Biochemist: Our target is an ANR family transcriptional regulator from Enterobacter asburiae, possibly just one domain of it.

Target sequence: MTAERRGLGKEAEERYIMMATKAAELERSGEYCSAAKAWRHDALFALHQKNEVWAESRAVLCSYRVPVERGSST

Starting nanobody: QVQLVESGGGLVQAGGSLRLSCAASGSISSLKGVGWYRQAPGKERELVAAIIIATGETYYADSVKGRFTISRDNAKNTVYLQMNSLKPEDTAVYYCAATLRGNYLLYWGQGTQVTVSS

This is the structural model for those sequences.
């Protein structure tokens, strides 16, 4: 696993950063629904737990900022 | 299924403080995050503050920064919203909402009324 991932790891990290950049731009522009989806997608490319947790955290925070129209659920 | 129970609302004079609690019926470790929302009469429900359970990372709306603090207590399975320097504009029904690990749907509490008089 670890040895096989060295070359793929660099490409995966570059993809993670590219997608995180896009997700962050969506978040800054206030497109929170799209940003949440982009952050969830970004987390799938994380090779390191800290990056996965960080991207998932951004996704959760963005989902809370999506405007809410219904008041309650049971 | 996780149920959320809010408490701590009430009537308070401007400049006062209240602490809201959001207790989860299941383990708080099953939650990814908890947010507090509020809805005043005639207004849309708005996000006030949020916290990520695993990391402690927080978010605050500009209107409450410096006055409100969201926190978690893992031992009590509870998330708190400490509200200081309350203003009449803070009057609203406050709701906690949670996101479970393994899905991204928001689950809501029943709401607790906060009324700030001048």
């Amino acid at each position: 696993m670890t040895a096989e991932r060295r070359g793929l790891g660099k490409e995966a990290e570059e993809r993670y950063i590219m997608m995180a950049t896009k997700a962050a731009e969506l978040e800054r522009s206030g497109e929170y629904c799209s940003a949440a989806k982009a952050w969830r997608h970004d987390a799938l490319f994380a090779l390191h737990q800290k990056n996965e947790v960080w991207a998932e955290s951004r996704a959760v925070l963005c989902s809370y900022r999506v405007p809410v129209e219904r008041g309650s659920s049971t | 299924q996780v149920q959320l129970v809010e408490s701590g609302g009430g009537l308070v004079q401007a400049g006062g403080s209240l602490r809201l609690s959001c207790a989860a019926s299941g383990s708080i470790s099953s939650l990814k995050g908890v947010g507090w929302y509020r809805q005043a009469p005639g207004k849309e429900r708005e996000l006030v503050a949020a916290i990520i359970i695993a990391t402690g990372e927080t978010y605050y709306a500009d209107s409450v920064k410096g006055r409100f603090t969201i926190s978690r207590d893992n031992a009590k399975n509870t998330v708190y919203l400490q509200m200081n320097s309350l203003k009449p504009e803070d009057t609203a029904v406050y709701y906690c909402a949670a996101t479970l690990r393994g899905n991204y749907l928001l689950y809501w509490g029943q709401g607790t009324q906060v009324t700030v008089s001048s």

Where does the nanobody sit?

Structural biologist: Mainly along a helix near the target's C-terminus. Target Y64 is surrounded by binder Y37, L47, A50, T99 and L106, while binder I52 lies against target S57, V60 and L61. Numbering is sequential along each chain, not an antibody scheme. All structures here are modelled, so every effect on binding is a prediction rather than a measurement.

Biochemist: The first mutant is L100I/N103G, at two CDR3 positions with no steady target contact. Is binding lost?

Structural biologist: No, it's predicted to be preserved. Neither new residue engages the target, which probably explains the indifference. The starting design remains the running best.

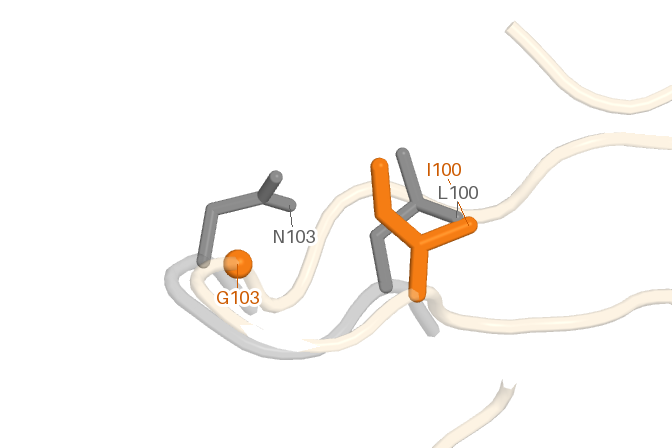
L100I/N103G is shown with old side chains in gray and new in orange; target residues, blue in other close-ups, are too distant to appear. These views use one predicted model apiece and draw its polar contacts as dashes; the description keeps to bonds found in a majority of the models.

Biochemist: In K32L/T55N, CDR1's K32 rests on target V60, and CDR2's T55 grazes target V53 and S57. Weaker or stronger?

Structural biologist: Stronger, by prediction. L32 keeps the contact with target V60, while N55 packs against target V53 and hydrogen-bonds to S57. Binder R101 also gains a salt bridge to target E56. Leucine plausibly suits a nonpolar valine better than lysine does, but neither substitution can be credited alone. This becomes the running best.

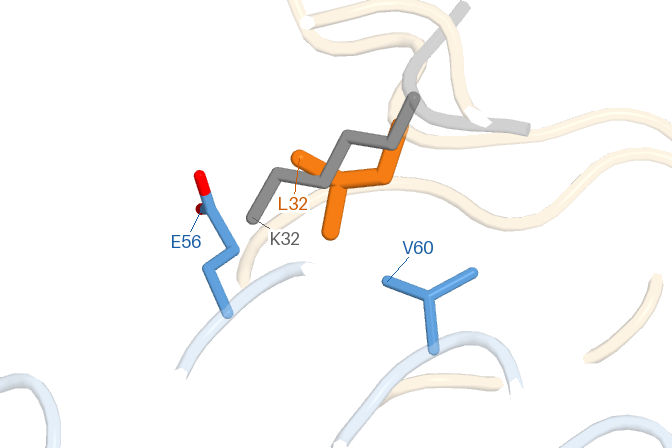
K32L is shown beside target E56 and V60.

Biochemist: N55G/Y104N changes that asparagine and CDR3's Y104, which lies against target R40 and V60. Should it go into affinity maturation?

Structural biologist: No; it's expected to undermine binding. G55 has no steady contact, and N104 hydrogen-bonds to target R40 but gives up the ring's packing. Lost surface contact at either position could be responsible.

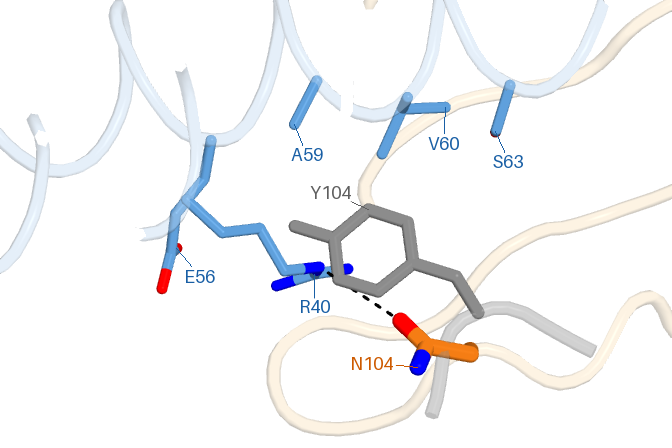
Y104N is shown with target R40, E56 and V60.

Biochemist: Next is G33R/G35L/N103D/Y104K. Besides Y104's packing, G33 has a backbone hydrogen bond to target Y64, G35 brushes that tyrosine, and N103 brushes target R40. Is this an improvement?

Structural biologist: No, a large predicted regression. No reliable pose emerges, so the new contacts are unknown. Bulky replacements for the glycines may crowd target Y64, though four simultaneous substitutions blur the cause.

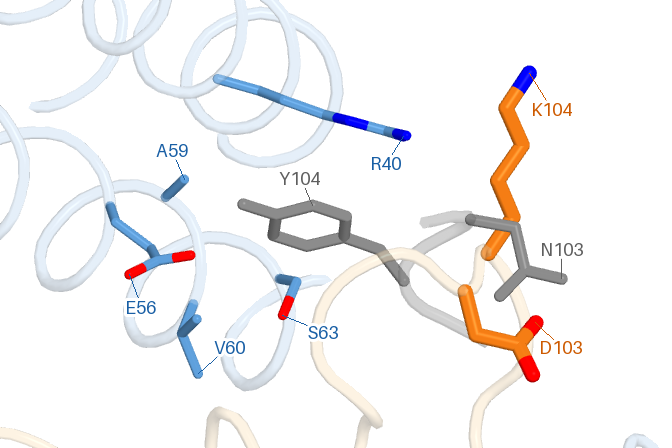
Y104K and N103D are laid onto the earlier pose, near target R40, E56 and V60.

Biochemist: How does L32Y/Y59G/T99S/Y104R look? L32, T99 and Y104 all touch target V60, T99 also packs against and hydrogen-bonds to target Y64, and CDR2's Y59 leans on target R65.

Structural biologist: Very poor; computed binding deteriorates sharply, and the binder cannot be placed with confidence. Removing two aromatic rings while reshaping the residues around target V60 may disturb too much packing.

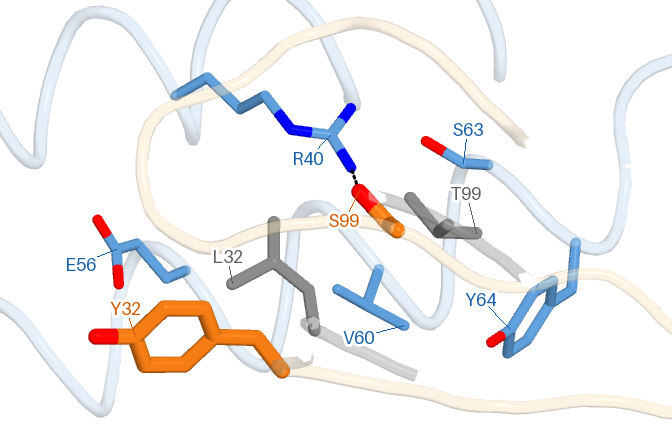
L32Y and T99S are shown with target E56, V60 and Y64.

Biochemist: T99K alone replaces that CDR3 threonine against target V60 and Y64. Is binding lost?

Structural biologist: Yes, predicted binding declines. K99 packs along target V60, S63 and Y64, and new backbone hydrogen bonds reach that tyrosine, but threonine's side-chain bond disappears. In this pose, that loss or the cost of confining a charge may outweigh the gains.

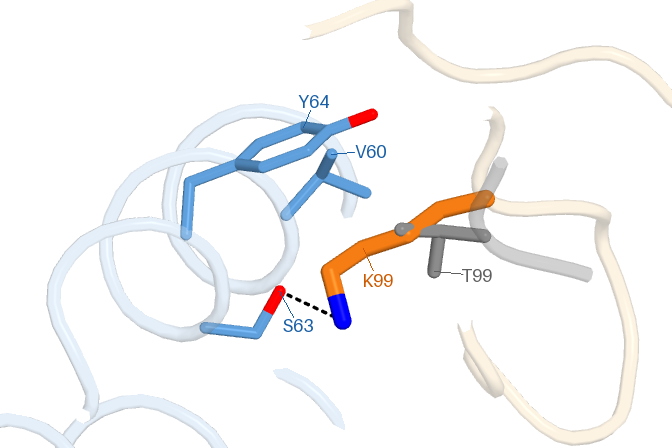
T99K is shown with target V60, S63 and Y64.

Biochemist: L32E/G35M alters the leucine on target V60 and the glycine beside target Y64. Weaker or stronger?

Structural biologist: Much weaker in the prediction, with no trustworthy pose. A carboxylate would suit neither target V60 nor nearby E56, and methionine may not fit at position 35. Either could be to blame.

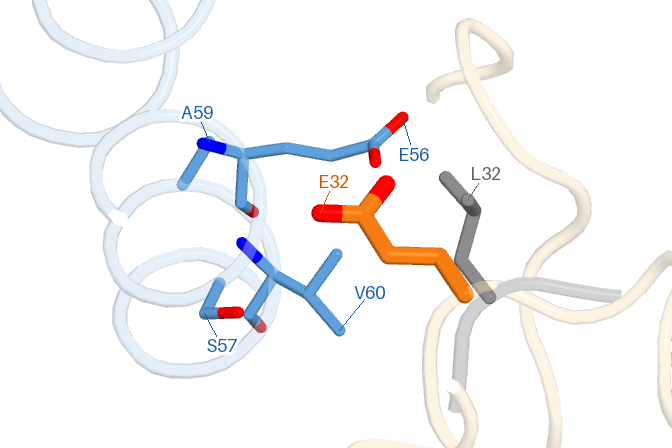
L32E is laid onto the earlier pose, beside target E56, S57, A59 and V60.

Biochemist: N103P replaces a residue that only skims target R40. Should it go into affinity maturation?

Structural biologist: It's optional; modelled binding seems unaffected. P103 makes no steady contact, although neighbouring Y104 gains a hydrogen bond to target E56. The position seems peripheral enough to tolerate proline. The running best stays as it is.

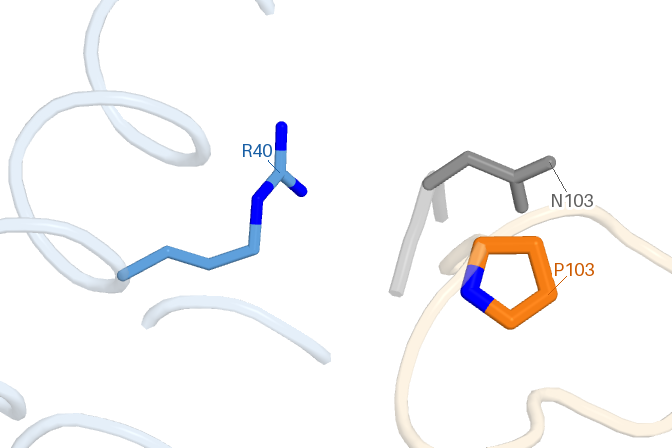
N103P is shown near target R40.

Biochemist: G35F changes only the glycine that brushes target Y64. Does it represent an improvement?

Structural biologist: No, a severe predicted regression, without a dependable pose. This isolates position 35, which probably lacks room for a large side chain, consistent with the leucine and methionine mutants.

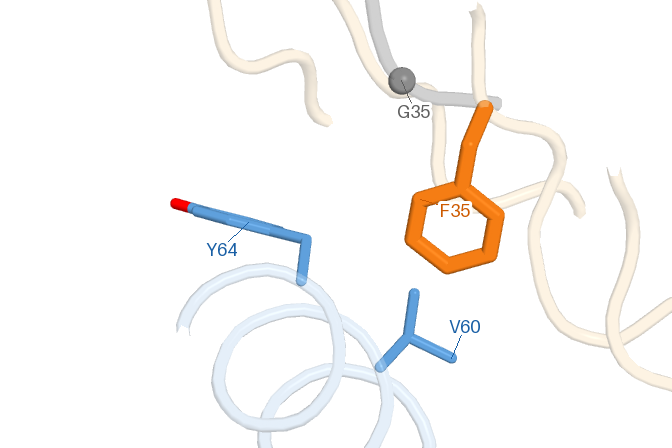
G35F is shown with target V60 and Y64.

Biochemist: How does G33L/Y104N look, given G33's backbone bond to target Y64 and Y104's packing against target R40 and V60?

Structural biologist: Poor; predicted binding deteriorates, and the placement is uncertain. Y104N appears in an earlier weakened mutant too, but neither substitution is seen alone, so I can't divide the blame.

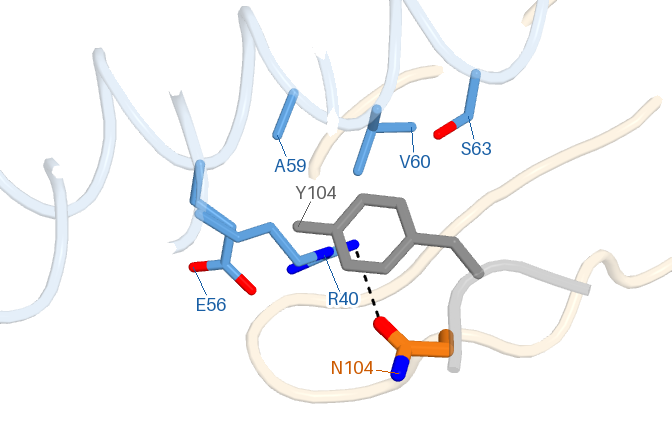
Y104N is shown near target R40, V60 and S63.

Biochemist: L106P replaces a CDR3 leucine that rests against target Y64. Is binding lost?

Structural biologist: No, the prediction is a gain. P106 itself has no steady contact, but binder R101 gains a salt bridge to target E52, binder Y59 meets target L61, and binder E44 meets target E69. Some contacts go, including binder V34's backbone bond to target Y64. Proline may act indirectly by restraining the loop. It joins K32L/T55N in the running best.

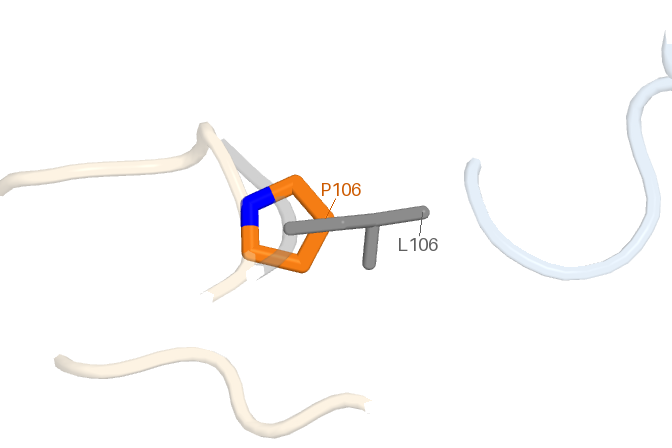
L106P is shown with the old binder laid onto the new pose and no target residue close enough to draw.

Biochemist: On this background, T99 still touches target V60 and Y64, bonding to the tyrosine through backbone and side chain. Weaker or stronger with T99K?

Structural biologist: Weaker again, as modelled. K99 keeps the packing but hydrogen-bonds to target S63 instead, and binder Y37 lets go of target Y64. A poorer hold on that tyrosine is a plausible cost in this setting.

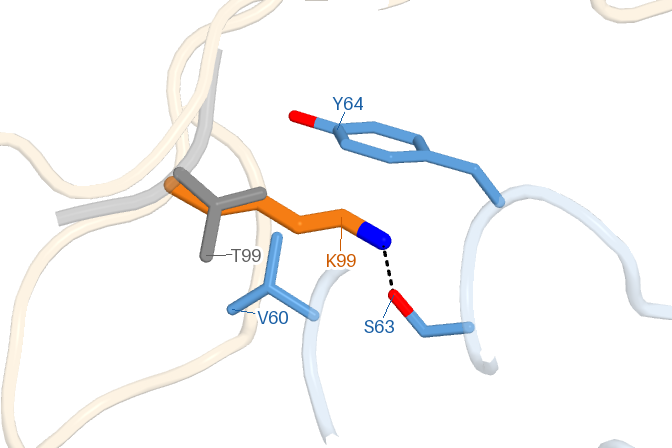
T99K is shown beside target V60, S63 and Y64.

Biochemist: N55T restores the original threonine, where the asparagine now only grazes target W54. Should it go into affinity maturation?

Structural biologist: No; it's predicted to undermine binding. T55 has no steady contact, and binder Y59 loses target L61. The effect may pass through CDR2's shape, since the direct contacts explain little.

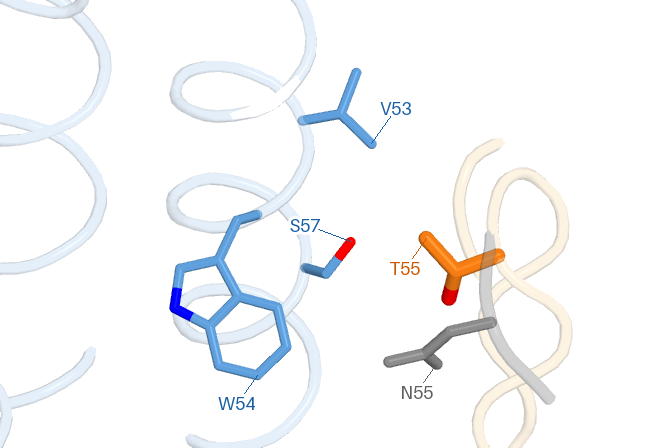
N55T is shown with target V53, W54 and S57.

Biochemist: A97P sits at the base of CDR3, where alanine lightly touches target Y64. Is it an improvement?

Structural biologist: No, a large regression in computed binding. P97 makes no steady contact, binder T99 loses its backbone bond to target Y64, and binder L47 leaves target R65, despite some gains elsewhere. Proline lacks an amide hydrogen and may distort the strand leading into the loop.

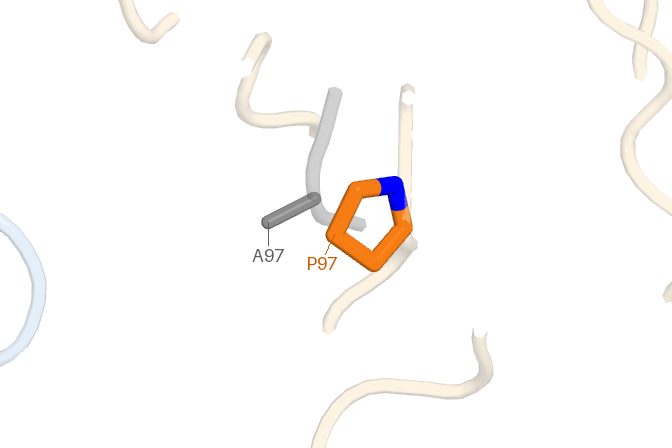
A97P is shown with no target residue close enough to draw.

Biochemist: How does L32I/G35I/Y59V/Y104R look? Currently L32 touches target E56 and V60, G35 skims target Y64, Y59 lies on target L61 and R65, and Y104 meets target R40 and E56.

Structural biologist: Very poor; expected binding falls steeply, with no convincing pose. Bulk at position 35 is again a suspect, though the other substitutions may contribute.

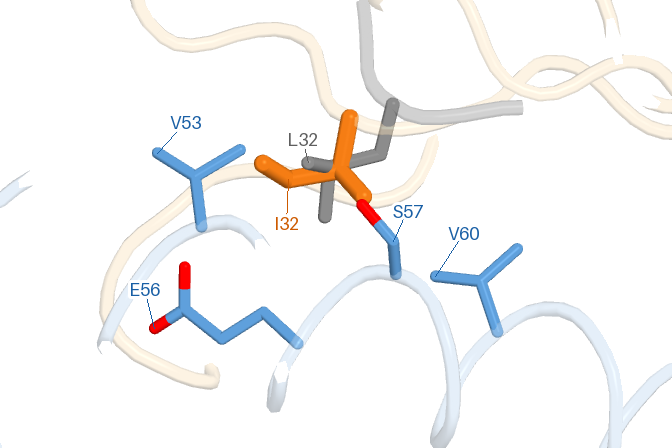
L32I is shown with target V53, E56, S57 and V60.

Biochemist: Now N55T/T99K/N103G/Y104R. N55 grazes target W54, T99 holds target V60 and Y64, N103 has no steady partner, and Y104 meets target R40 and E56. Is binding lost?

Structural biologist: No, it's predicted to improve. The pose shifts: K99 packs against target V60 and Y64, T55 grazes target W54, and G103 and R104 have no steady contacts. Binder I52 gains packing with target V60 and Y64, and binder V34 regains its backbone bond to that tyrosine, while G33 and Y37 lose their bonds to it. N55T and T99K each hurt alone, so their effects apparently depend on context, perhaps the shifted pose. All four enter the running best.

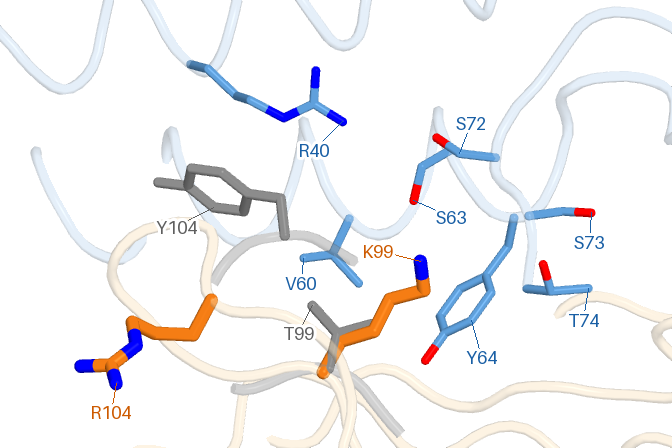
T99K and Y104R are shown with target R40, V60, Y64 and S72 through T74.

Biochemist: L32Q replaces the leucine lying against target E56 and V60. Weaker or stronger?

Structural biologist: Far weaker by prediction, with no reliable placement. Glutamine is similar in size but polar, suggesting that this spot needs a hydrophobic side chain.

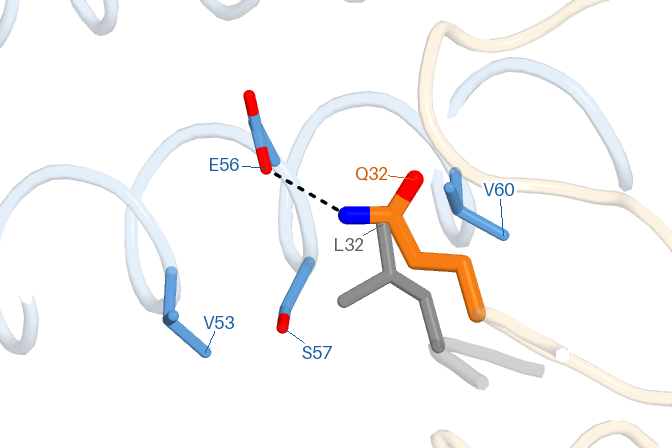
L32Q is shown beside target V53, E56, S57 and V60.

Biochemist: L32G removes that same side chain from target E56 and V60 entirely. Should it go into affinity maturation?

Structural biologist: No; it's expected to undermine binding badly. G32 scarcely reaches target V60, and the pose moves. Despite new contacts elsewhere, binder K99 loses target V60 and binder R101 loses its salt bridge to target E52. Leucine's bulk probably helps seat the neighbouring CDR3.

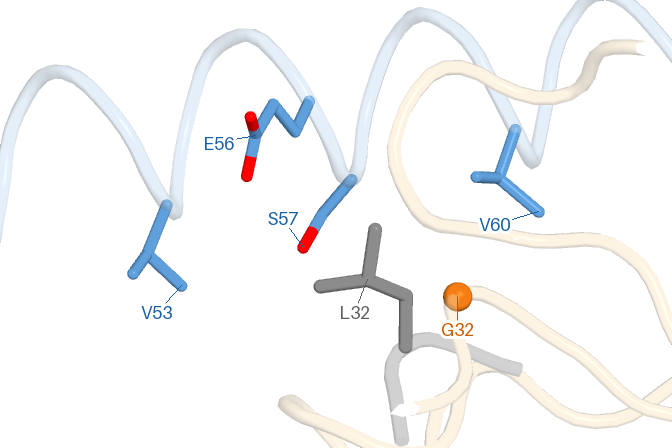
L32G is shown with target V53, E56, S57 and V60.

Biochemist: Which design comes out best overall?

Structural biologist: The one carrying K32L/T99K/N103G/Y104R/L106P, with position 55 back at threonine. Its predicted binding is far better than the start's, and its modelled interface is moderately confident.

Final sequence: QVQLVESGGGLVQAGGSLRLSCAASGSISSLLGVGWYRQAPGKERELVAAIIIATGETYYADSVKGRFTISRDNAKNTVYLQMNSLKPEDTAVYYCAAKLRGGRLPYWGQGTQVTVSS

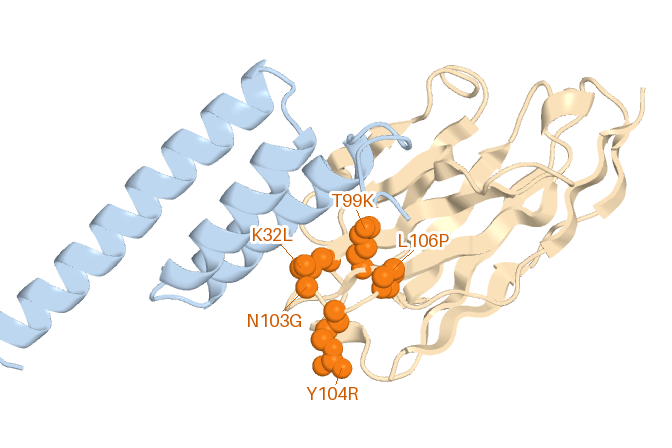
The whole final complex shows the target in pale blue, the binder in pale orange, and side chains that differ from the start as orange spheres.

Biochemist: So what does this target want from a binder?

Structural biologist: The predictions favor nonpolar packing around target V60, L61 and Y64. Binder L32 covers the valine, and L47, A50, I52, Y59 and K99 surround the tyrosine, with a backbone hydrogen bond from V34. Complementary charges border that patch: binder R101 pairs with target E52 and E56, and binder E57 with target R58, although no mutant tests those binder residues directly.

They favor leucine at position 32 over glutamine or glycine, and argue against bulk at 35 and proline at 97. Keeping glycine at 33 looks prudent, on weaker evidence. Position 103 is tolerant, and proline is favored at 106 without any steady contact of its own. Lysine at 99 and the return to threonine at 55 are favored only in combination with N103G/Y104R, so those substitutions are best carried together.